# Nanobody design against a Planctomycetota (2Fe-2S)-binding protein

Target, a (2Fe-2S)-binding protein from a Planctomycetota bacterium: MPKVTIQNLAKTIEVAPNANLREALLAQDVPVYSGFSRLFNCRGKGFCGTCEVLVIEGAEYLTERTPREHKKLKTWDTSRRLSCQCAIIGDHDIIINTGA

Starting nanobody, numbered sequentially along the chain: QVKLQQSGGGLVQPGGSLRLSCAASESIFSPHDMGWYRQAPGNQRELVATIYSGGTTNYADSVKGRFTISRDNAKNTVYLQMNNLEPGDTAVYYCNLLILEGRRYYYNYWGQGTQVTVSS

The predicted pose of the binder on its target:
């Protein structure tokens, strides 16, 4: 089982391989959104950018950026992902900062 | 480019203590987090302790009460005091520096690692 370490919360959770990262985090009550974004977000559709996470380690184990991610994220910032737009490929661990 | 130089570590008997240090090569004026991770043979890297820019700390459950993270900003150095060491604490320990500058910029640095071995 892939493990996700959330650096800003000092918490580690297990997620299913290939699961939507945003959904896996929310299913285990890991905060993804802060402030008004907790109430006012795009619910994982990828156009608001509020589900953004920083991948501290293991970015190579995530699915490729989607067209929506390319539109929302700077190309030079390859460690940032929209958690609603990615999943862990296979049985690999990652370390992220959710910003929450 | 910031470099992280780790020191400390070594071989210690169960119940013993060690202090790890990690010095950044330059002063960091932006808000930044520092932390310690460890990796035992056959495992992936796991979080041990973090000290956040505001001074708040968090610890993995397995080390709470035994390990203390602290920081000396004047020396750009983070410390990990490890007391009451157990064989399960045997690992390579890595220092981490995460600098966040608003929402647009970040820098993520890792130290070179130092071996801690807890054995009779």

All structures and binding outcomes here come from computation, and none has been measured.

1. T50Q+R103W is strongly disfavored by the calculation relative to the starting design. The binder's Thr50 in CDR2 only grazes target Gln7, and its Arg103 in CDR3 only grazes target Glu52 and Arg80. The variant has no reliable pose, and the loss of such faint contacts does not explain why.

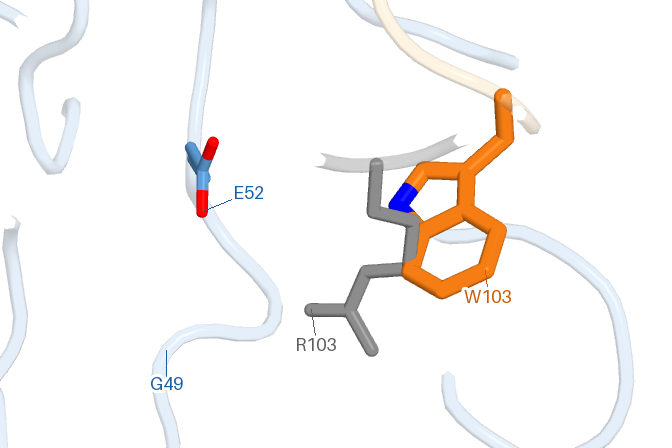
R103W overlaid on the earlier pose, with the old side chain in gray, the new one in orange and target Gly49 and Glu52 in blue. Here and below, any dashes link polar atoms that lie close in one sampled model; the text follows the consensus of the predictions, so the two can differ.

2. T50S+L100V+Y106I underperforms the starting design in silico by a wide margin. The binder's Thr50 and Leu100 hardly reach the target, but its Tyr106 in CDR3 lies against target Leu54 and Arg80 and hydrogen-bonds to Asp77 and Ser79. Isoleucine cannot form those side-chain bonds, which may contribute to the lack of a dependable pose.

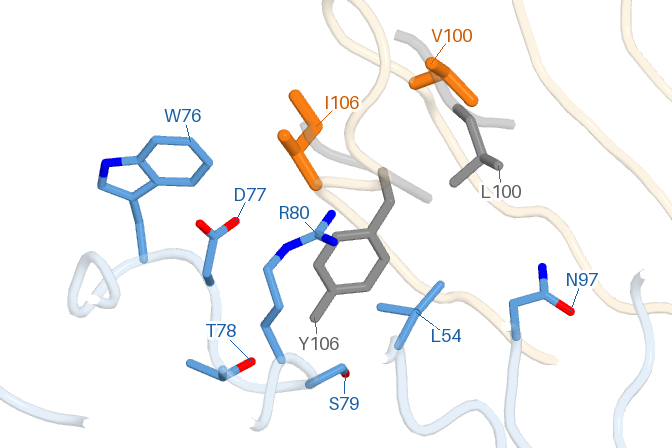
Y106I and L100V with target Leu54, Asp77, Ser79, Arg80 and Asn97.

3. Y52H+N58Y, both in CDR2, is predicted to destabilize the complex severely. In the starting binder, Tyr52 hydrogen-bonds to the backbone of target Gln7 and rests on Asn8, while Asn58 meets target Ala10. The model cannot place the variant with confidence. Histidine may fall short of that backbone, or the new tyrosine may be too bulky beside Ala10.

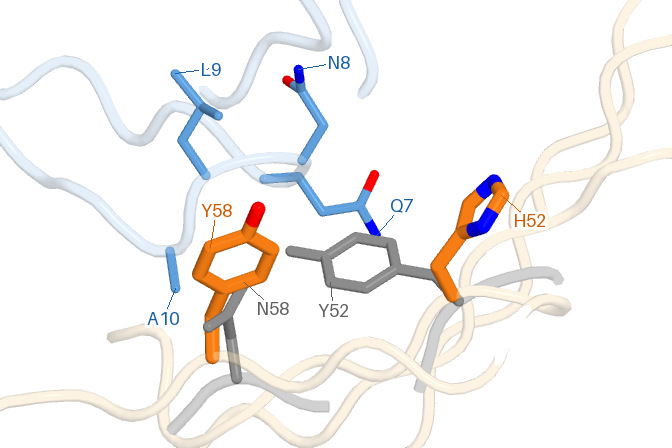
Y52H and N58Y with target Gln7, Asn8, Leu9 and Ala10.

4. L100K+R103E+Y106W is heavily disfavored by the calculation, and no clear binding mode emerges. In CDR3, the tryptophan removes the hydroxyl that Tyr106 offers target Asp77 and Ser79. The other mutations add a charge near the target's hydrophobic Leu54 and reverse one near its Glu52. Any of these could be responsible.

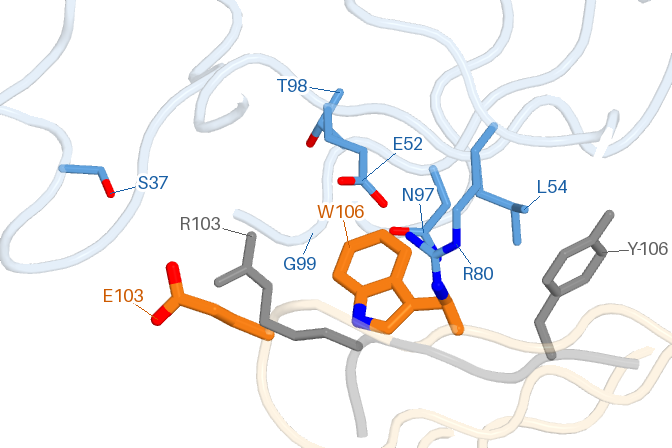
Y106W and R103E with target Glu52, Leu54, Arg80 and Asn97.

5. Y52N+N58L+N108M outperforms the starting design in silico and becomes the running best. The binder's Leu58 covers target Leu9 as well as Ala10, and Met108 in CDR3 packs against target Ile56, where Asn108 had bonded to the backbone. Asn52 has no stable contact, so the bond from Tyr52 to target Gln7 is gone, as is the one from binder Asp33. The pose shifts, and the binder's framework gains contacts: Tyr37 with target Ile56, Arg45 with Glu57 and Leu47 with Gln7. Better nonpolar packing plausibly outweighs the lost hydrogen bonds, though no mutation can be credited alone.

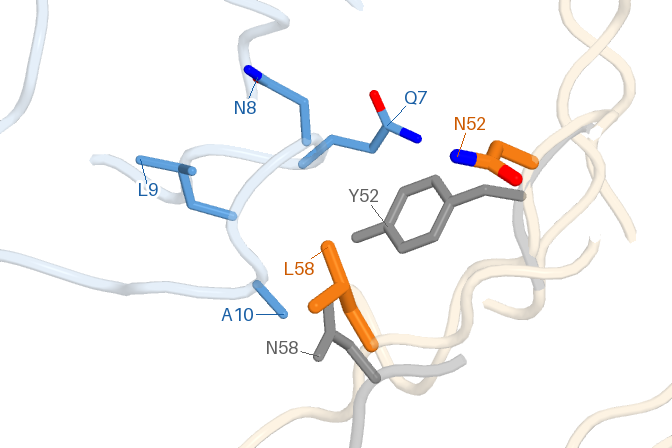
N58L and Y52N with target Gln7, Asn8, Leu9 and Ala10.

6. L58T+L98V is predicted to make the complex far less stable than in the running best. The binder's Leu58 packs against target Leu9 and Ala10, and its Leu98 in CDR3 against target Leu54. Both replacements are shorter and branch close to the backbone, so they may fit these surfaces poorly. No trustworthy pose is available to check this.

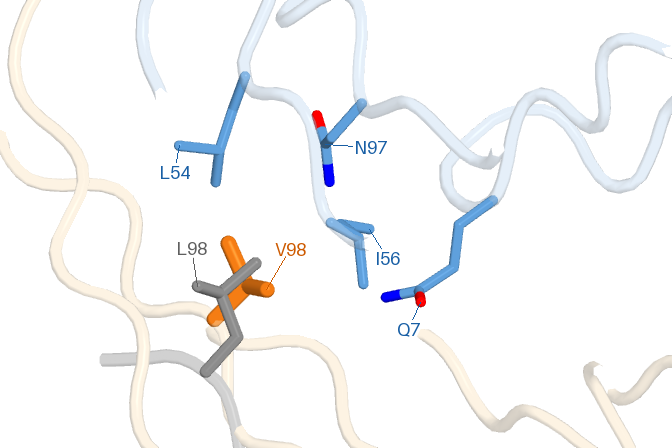
L98V with target Gln7, Leu54, Ile56 and Asn97.

7. L98P+Y106T is favored by the calculation over the running best, and both mutations are carried forward. The binder's Pro98 keeps the contact with target Leu54 and adds Asn97. Tyr106, by now packing only on target Leu54, gives way to a threonine whose backbone hydrogen-bonds to target Arg80. As the pose shifts, binder Asp33 regains its bond to target Gln7 and packs against Gln7 and Asn8. Framework Gln44 and Leu47 lose their contacts with target Asp93 and Thr5, respectively. Proline may hold CDR3 in a suitable shape, but its effect cannot be separated from that of the threonine.

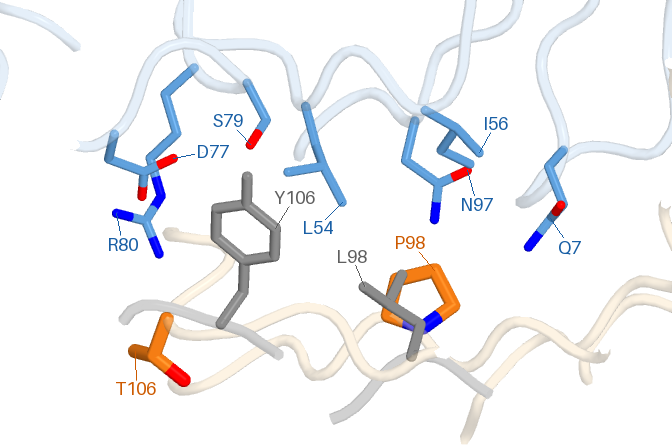
L98P and Y106T with target Gln7, Leu54, Ile56, Arg80 and Asn97.

8. D33G+N52D markedly underperforms the running best in silico. In CDR1, Asp33 hydrogen-bonds to target Gln7 and Asn97, whereas glycine scarcely reaches Gln7. Binder position 52 goes from resting on target Ala10 to merely brushing Asn8. Binder Tyr37 also loses its contact with target Glu57, and Thr106 its bond to Arg80. Removing the polar side chain between the two target amides is a likely cost, although the new charge at 52 may matter too.

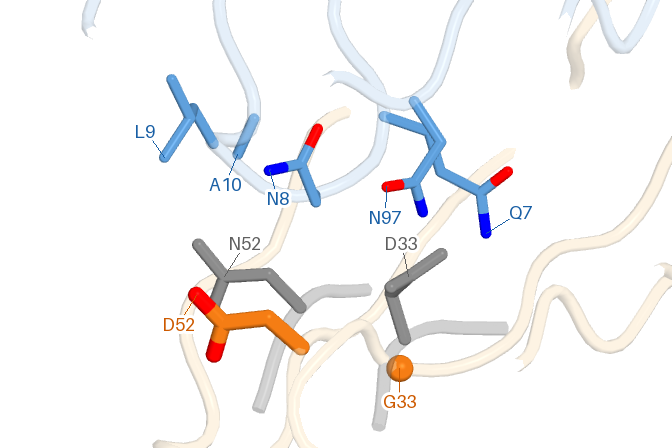
D33G and N52D with target Gln7, Asn8, Ala10 and Asn97.

9. G35R+Y105T is strongly disfavored by the calculation and leaves the pose unresolved. The binder's Tyr105 in CDR3 spreads over target Leu54, Asn97 and Thr98, with hydrogen bonds to Asn97 and the Thr98 backbone, and its own backbone bonds to Arg80. Threonine is probably too short to cover this area. Arginine may also crowd target Gln7, which the binder's Gly35 in CDR1 only just meets.

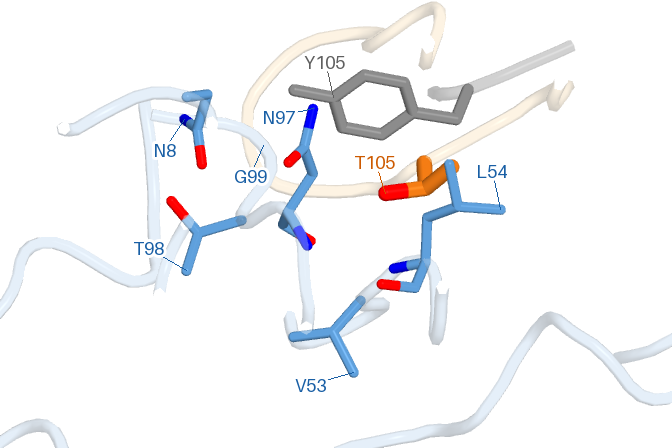
Y105T overlaid on the earlier pose, with target Leu54, Asn97 and Thr98.

10. T56I+R103K+T106E is predicted to destabilize the complex substantially. In the running best, Thr56 in CDR2 sits on target Ala10, Arg103 skims target Ser34, Ser37 and Thr50, and the Thr106 backbone bonds to target Arg80. Glutamate might seem a good partner for that arginine, but the variant cannot be placed reliably. The earlier contacts do not single out a cause.

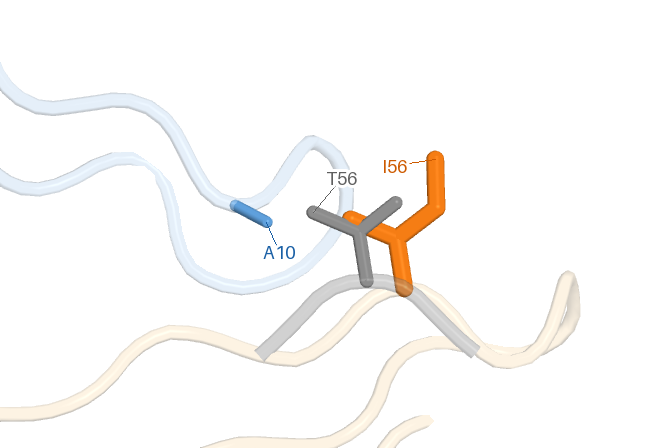
T56I with target Ala10.

11. With G35E+N96W, the binder falls far below the running best in silico and has no convincing pose. The binder's Asn96 in CDR3 hydrogen-bonds to target Gln7, and its Gly35 lies beside the same residue. Both replacements add bulk there, and tryptophan also removes the amide, suggesting that the space around Gln7 is tight.

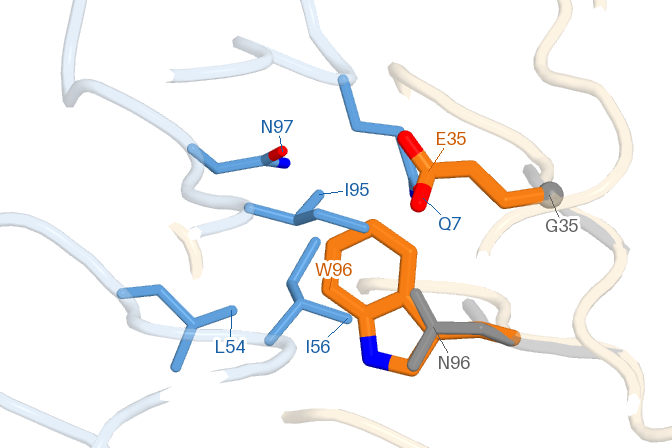
G35E and N96W overlaid on the earlier pose, with target Gln7, Ile56, Ile95 and Asn97.

12. The calculation strongly disfavors N96S+R103K, which also yields no dependable pose. Serine is polar but may be too short to keep the bond from binder Asn96 to target Gln7. Lysine preserves the charge of the binder's lightly engaged Arg103. The lost bond is the simpler explanation, although R103K is also present in variant 10 and cannot be cleared.

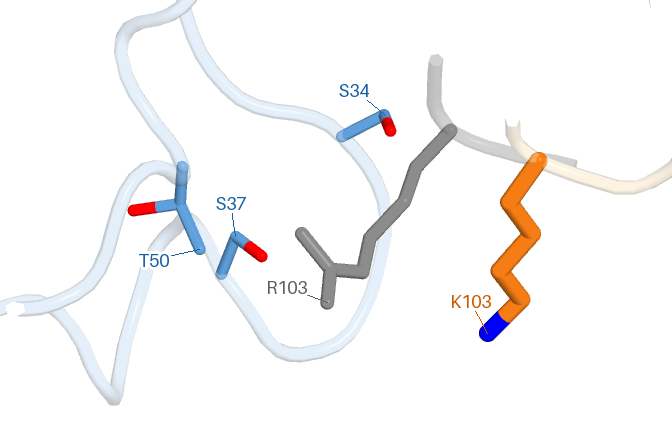
R103K overlaid on the earlier pose, with target Ser34, Ser37 and Thr50.

13. N52H+T106Y is predicted to weaken the complex greatly, leaving its geometry uncertain. The binder's Asn52 rests on target Ala10, and its Thr106 backbone bonds to target Arg80. Tyrosine is the original residue at 106, but it may no longer fit now that Pro98 is present and the pose has moved. Histidine at 52, shared with variant 3, is an equally possible cause.

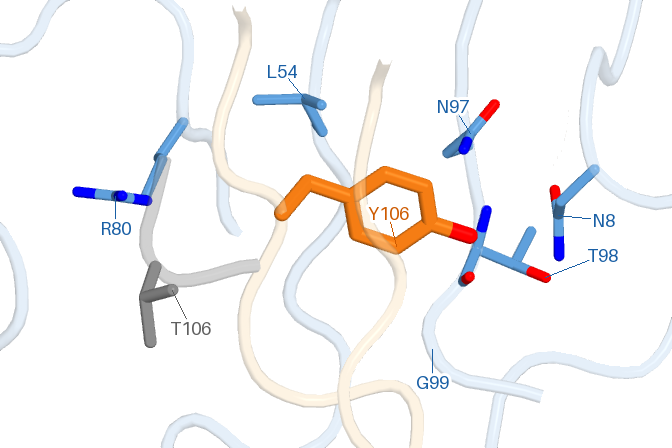
T106Y overlaid on the earlier pose, with target Leu54, Arg80, Asn97 and Thr98.

14. D33H+N52D+Y105E underperforms the running best in silico by a large margin, without a settled pose. A bulky ring replaces the binder's Asp33 between target Gln7 and Asn97, and a charge replaces its Asn52 beside target Ala10. Glutamate removes the aromatic surface that binder Tyr105 lays on target Leu54. Disturbing these sites together may be more than the interface can absorb.

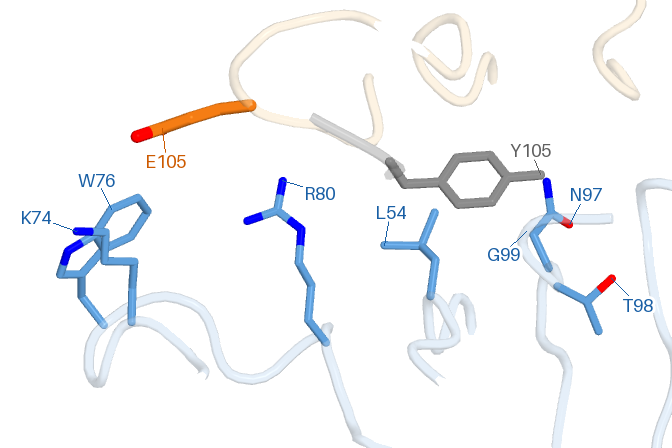
Y105E overlaid on the earlier pose, with target Leu54, Arg80, Asn97 and Thr98.

15. L58F+Y107F is sharply disfavored by the calculation, and no reliable placement is found. The binder's Leu58 packs against target Ala10, while its Tyr107 in CDR3 makes only glancing contact with target Arg80. Taken with variant 3, this hints that an aromatic ring fits poorly at 58, although losing the Tyr107 hydroxyl could affect the loop itself.

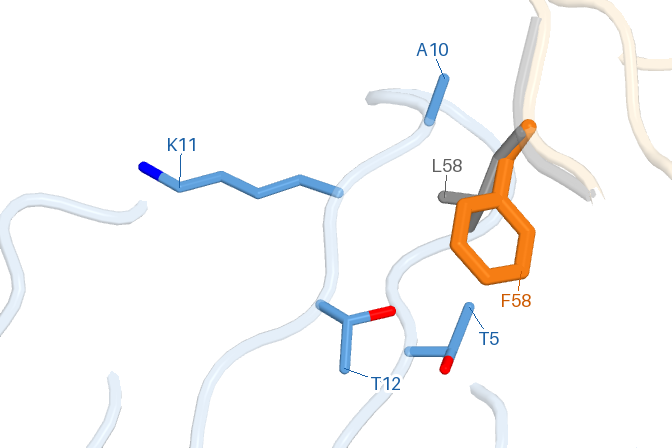
L58F overlaid on the earlier pose, with target Thr5, Ala10, Lys11 and Thr12.

16. D33S+T50S is predicted to stabilize the complex relative to the running best, and both mutations are kept. The binder's Ser33 retains the hydrogen bonds to target Gln7 and Asn97 and the packing on Gln7 and Asn8. Ser50 touches target Gln7 as Thr50 did. Elsewhere, binder Asn52 gains a bond to the backbone of target Asn8, Pro98 trades target Leu54 for Ile56, and Leu100 reaches target Glu52. Binder Arg104 loses its salt bridge to target Glu52, and Gln44 its contact with target Tyr61. The smaller side chains may let the binder settle more closely around Gln7. T50S also appears in variant 2, so it does not help regardless of context.

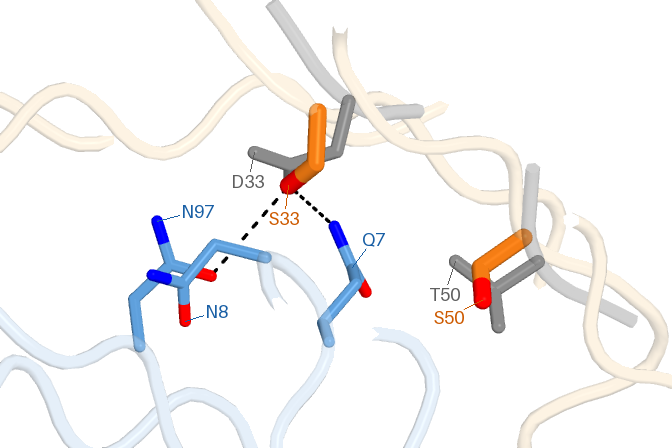
D33S and T50S with target Gln7, Asn8 and Asn97.

Variant 16 is the best design overall. It carries D33S+T50S+Y52N+N58L+L98P+Y106T+N108M, far outperforms the starting design in silico, and has a confidently predicted interface.

Final sequence: QVKLQQSGGGLVQPGGSLRLSCAASESIFSPHSMGWYRQAPGNQRELVASINSGGTTLYADSVKGRFTISRDNAKNTVYLQMNNLEPGDTAVYYCNLPILEGRRYTYMYWGQGTQVTVSS

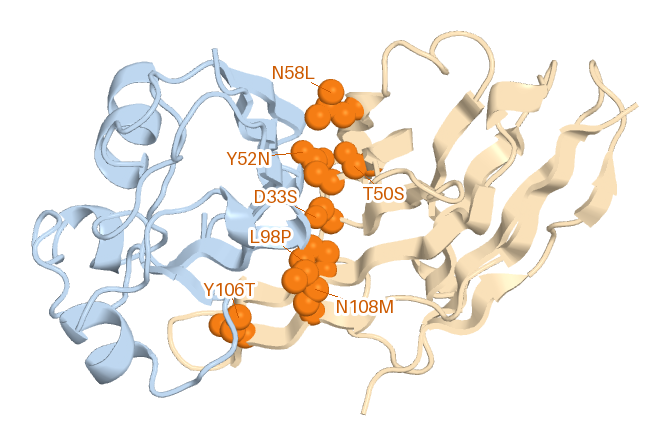
The final complex, with the target in pale blue, the binder in pale orange and the side chains that differ from the start as orange spheres.

The predictions favor a binder that surrounds target Gln7, on a short helix, with polar side chains. Binder Ser33, Tyr37 and Asn96 hydrogen-bond to it, and Ser50 packs alongside. Ser33 also bonds to target Asn97, and Asn52 to the Asn8 backbone. Position 33 appears to need a compact hydrogen-bonding residue, and 52 a small neutral amide.

On the target's strands, the predictions favor mostly nonpolar cover. Binder Tyr37, Pro98, Met108 and Trp110 gather on Ile56, Tyr37 and Leu47 meet Ile95, and Thr56 and Leu58 rest on Ala10. Framework Arg45 supplies a positive charge for a salt bridge with target Glu57. In CDR3, the compact Thr106 lies against target Leu54 and Arg80, while Leu100 covers target Glu52, Val53, Thr98 and Gly99.

The predictions argue against bulk near target Gln7 at binder positions 33, 35, 50 and 96, and against glycine at 33 or serine at 96. They also disfavor histidine or aspartate at 52, aromatic rings at 58, and replacing Arg103 or Tyr105, even though Tyr105 is not among the final contacts. Every variant combines mutations, so these preferences are inferences from combinations.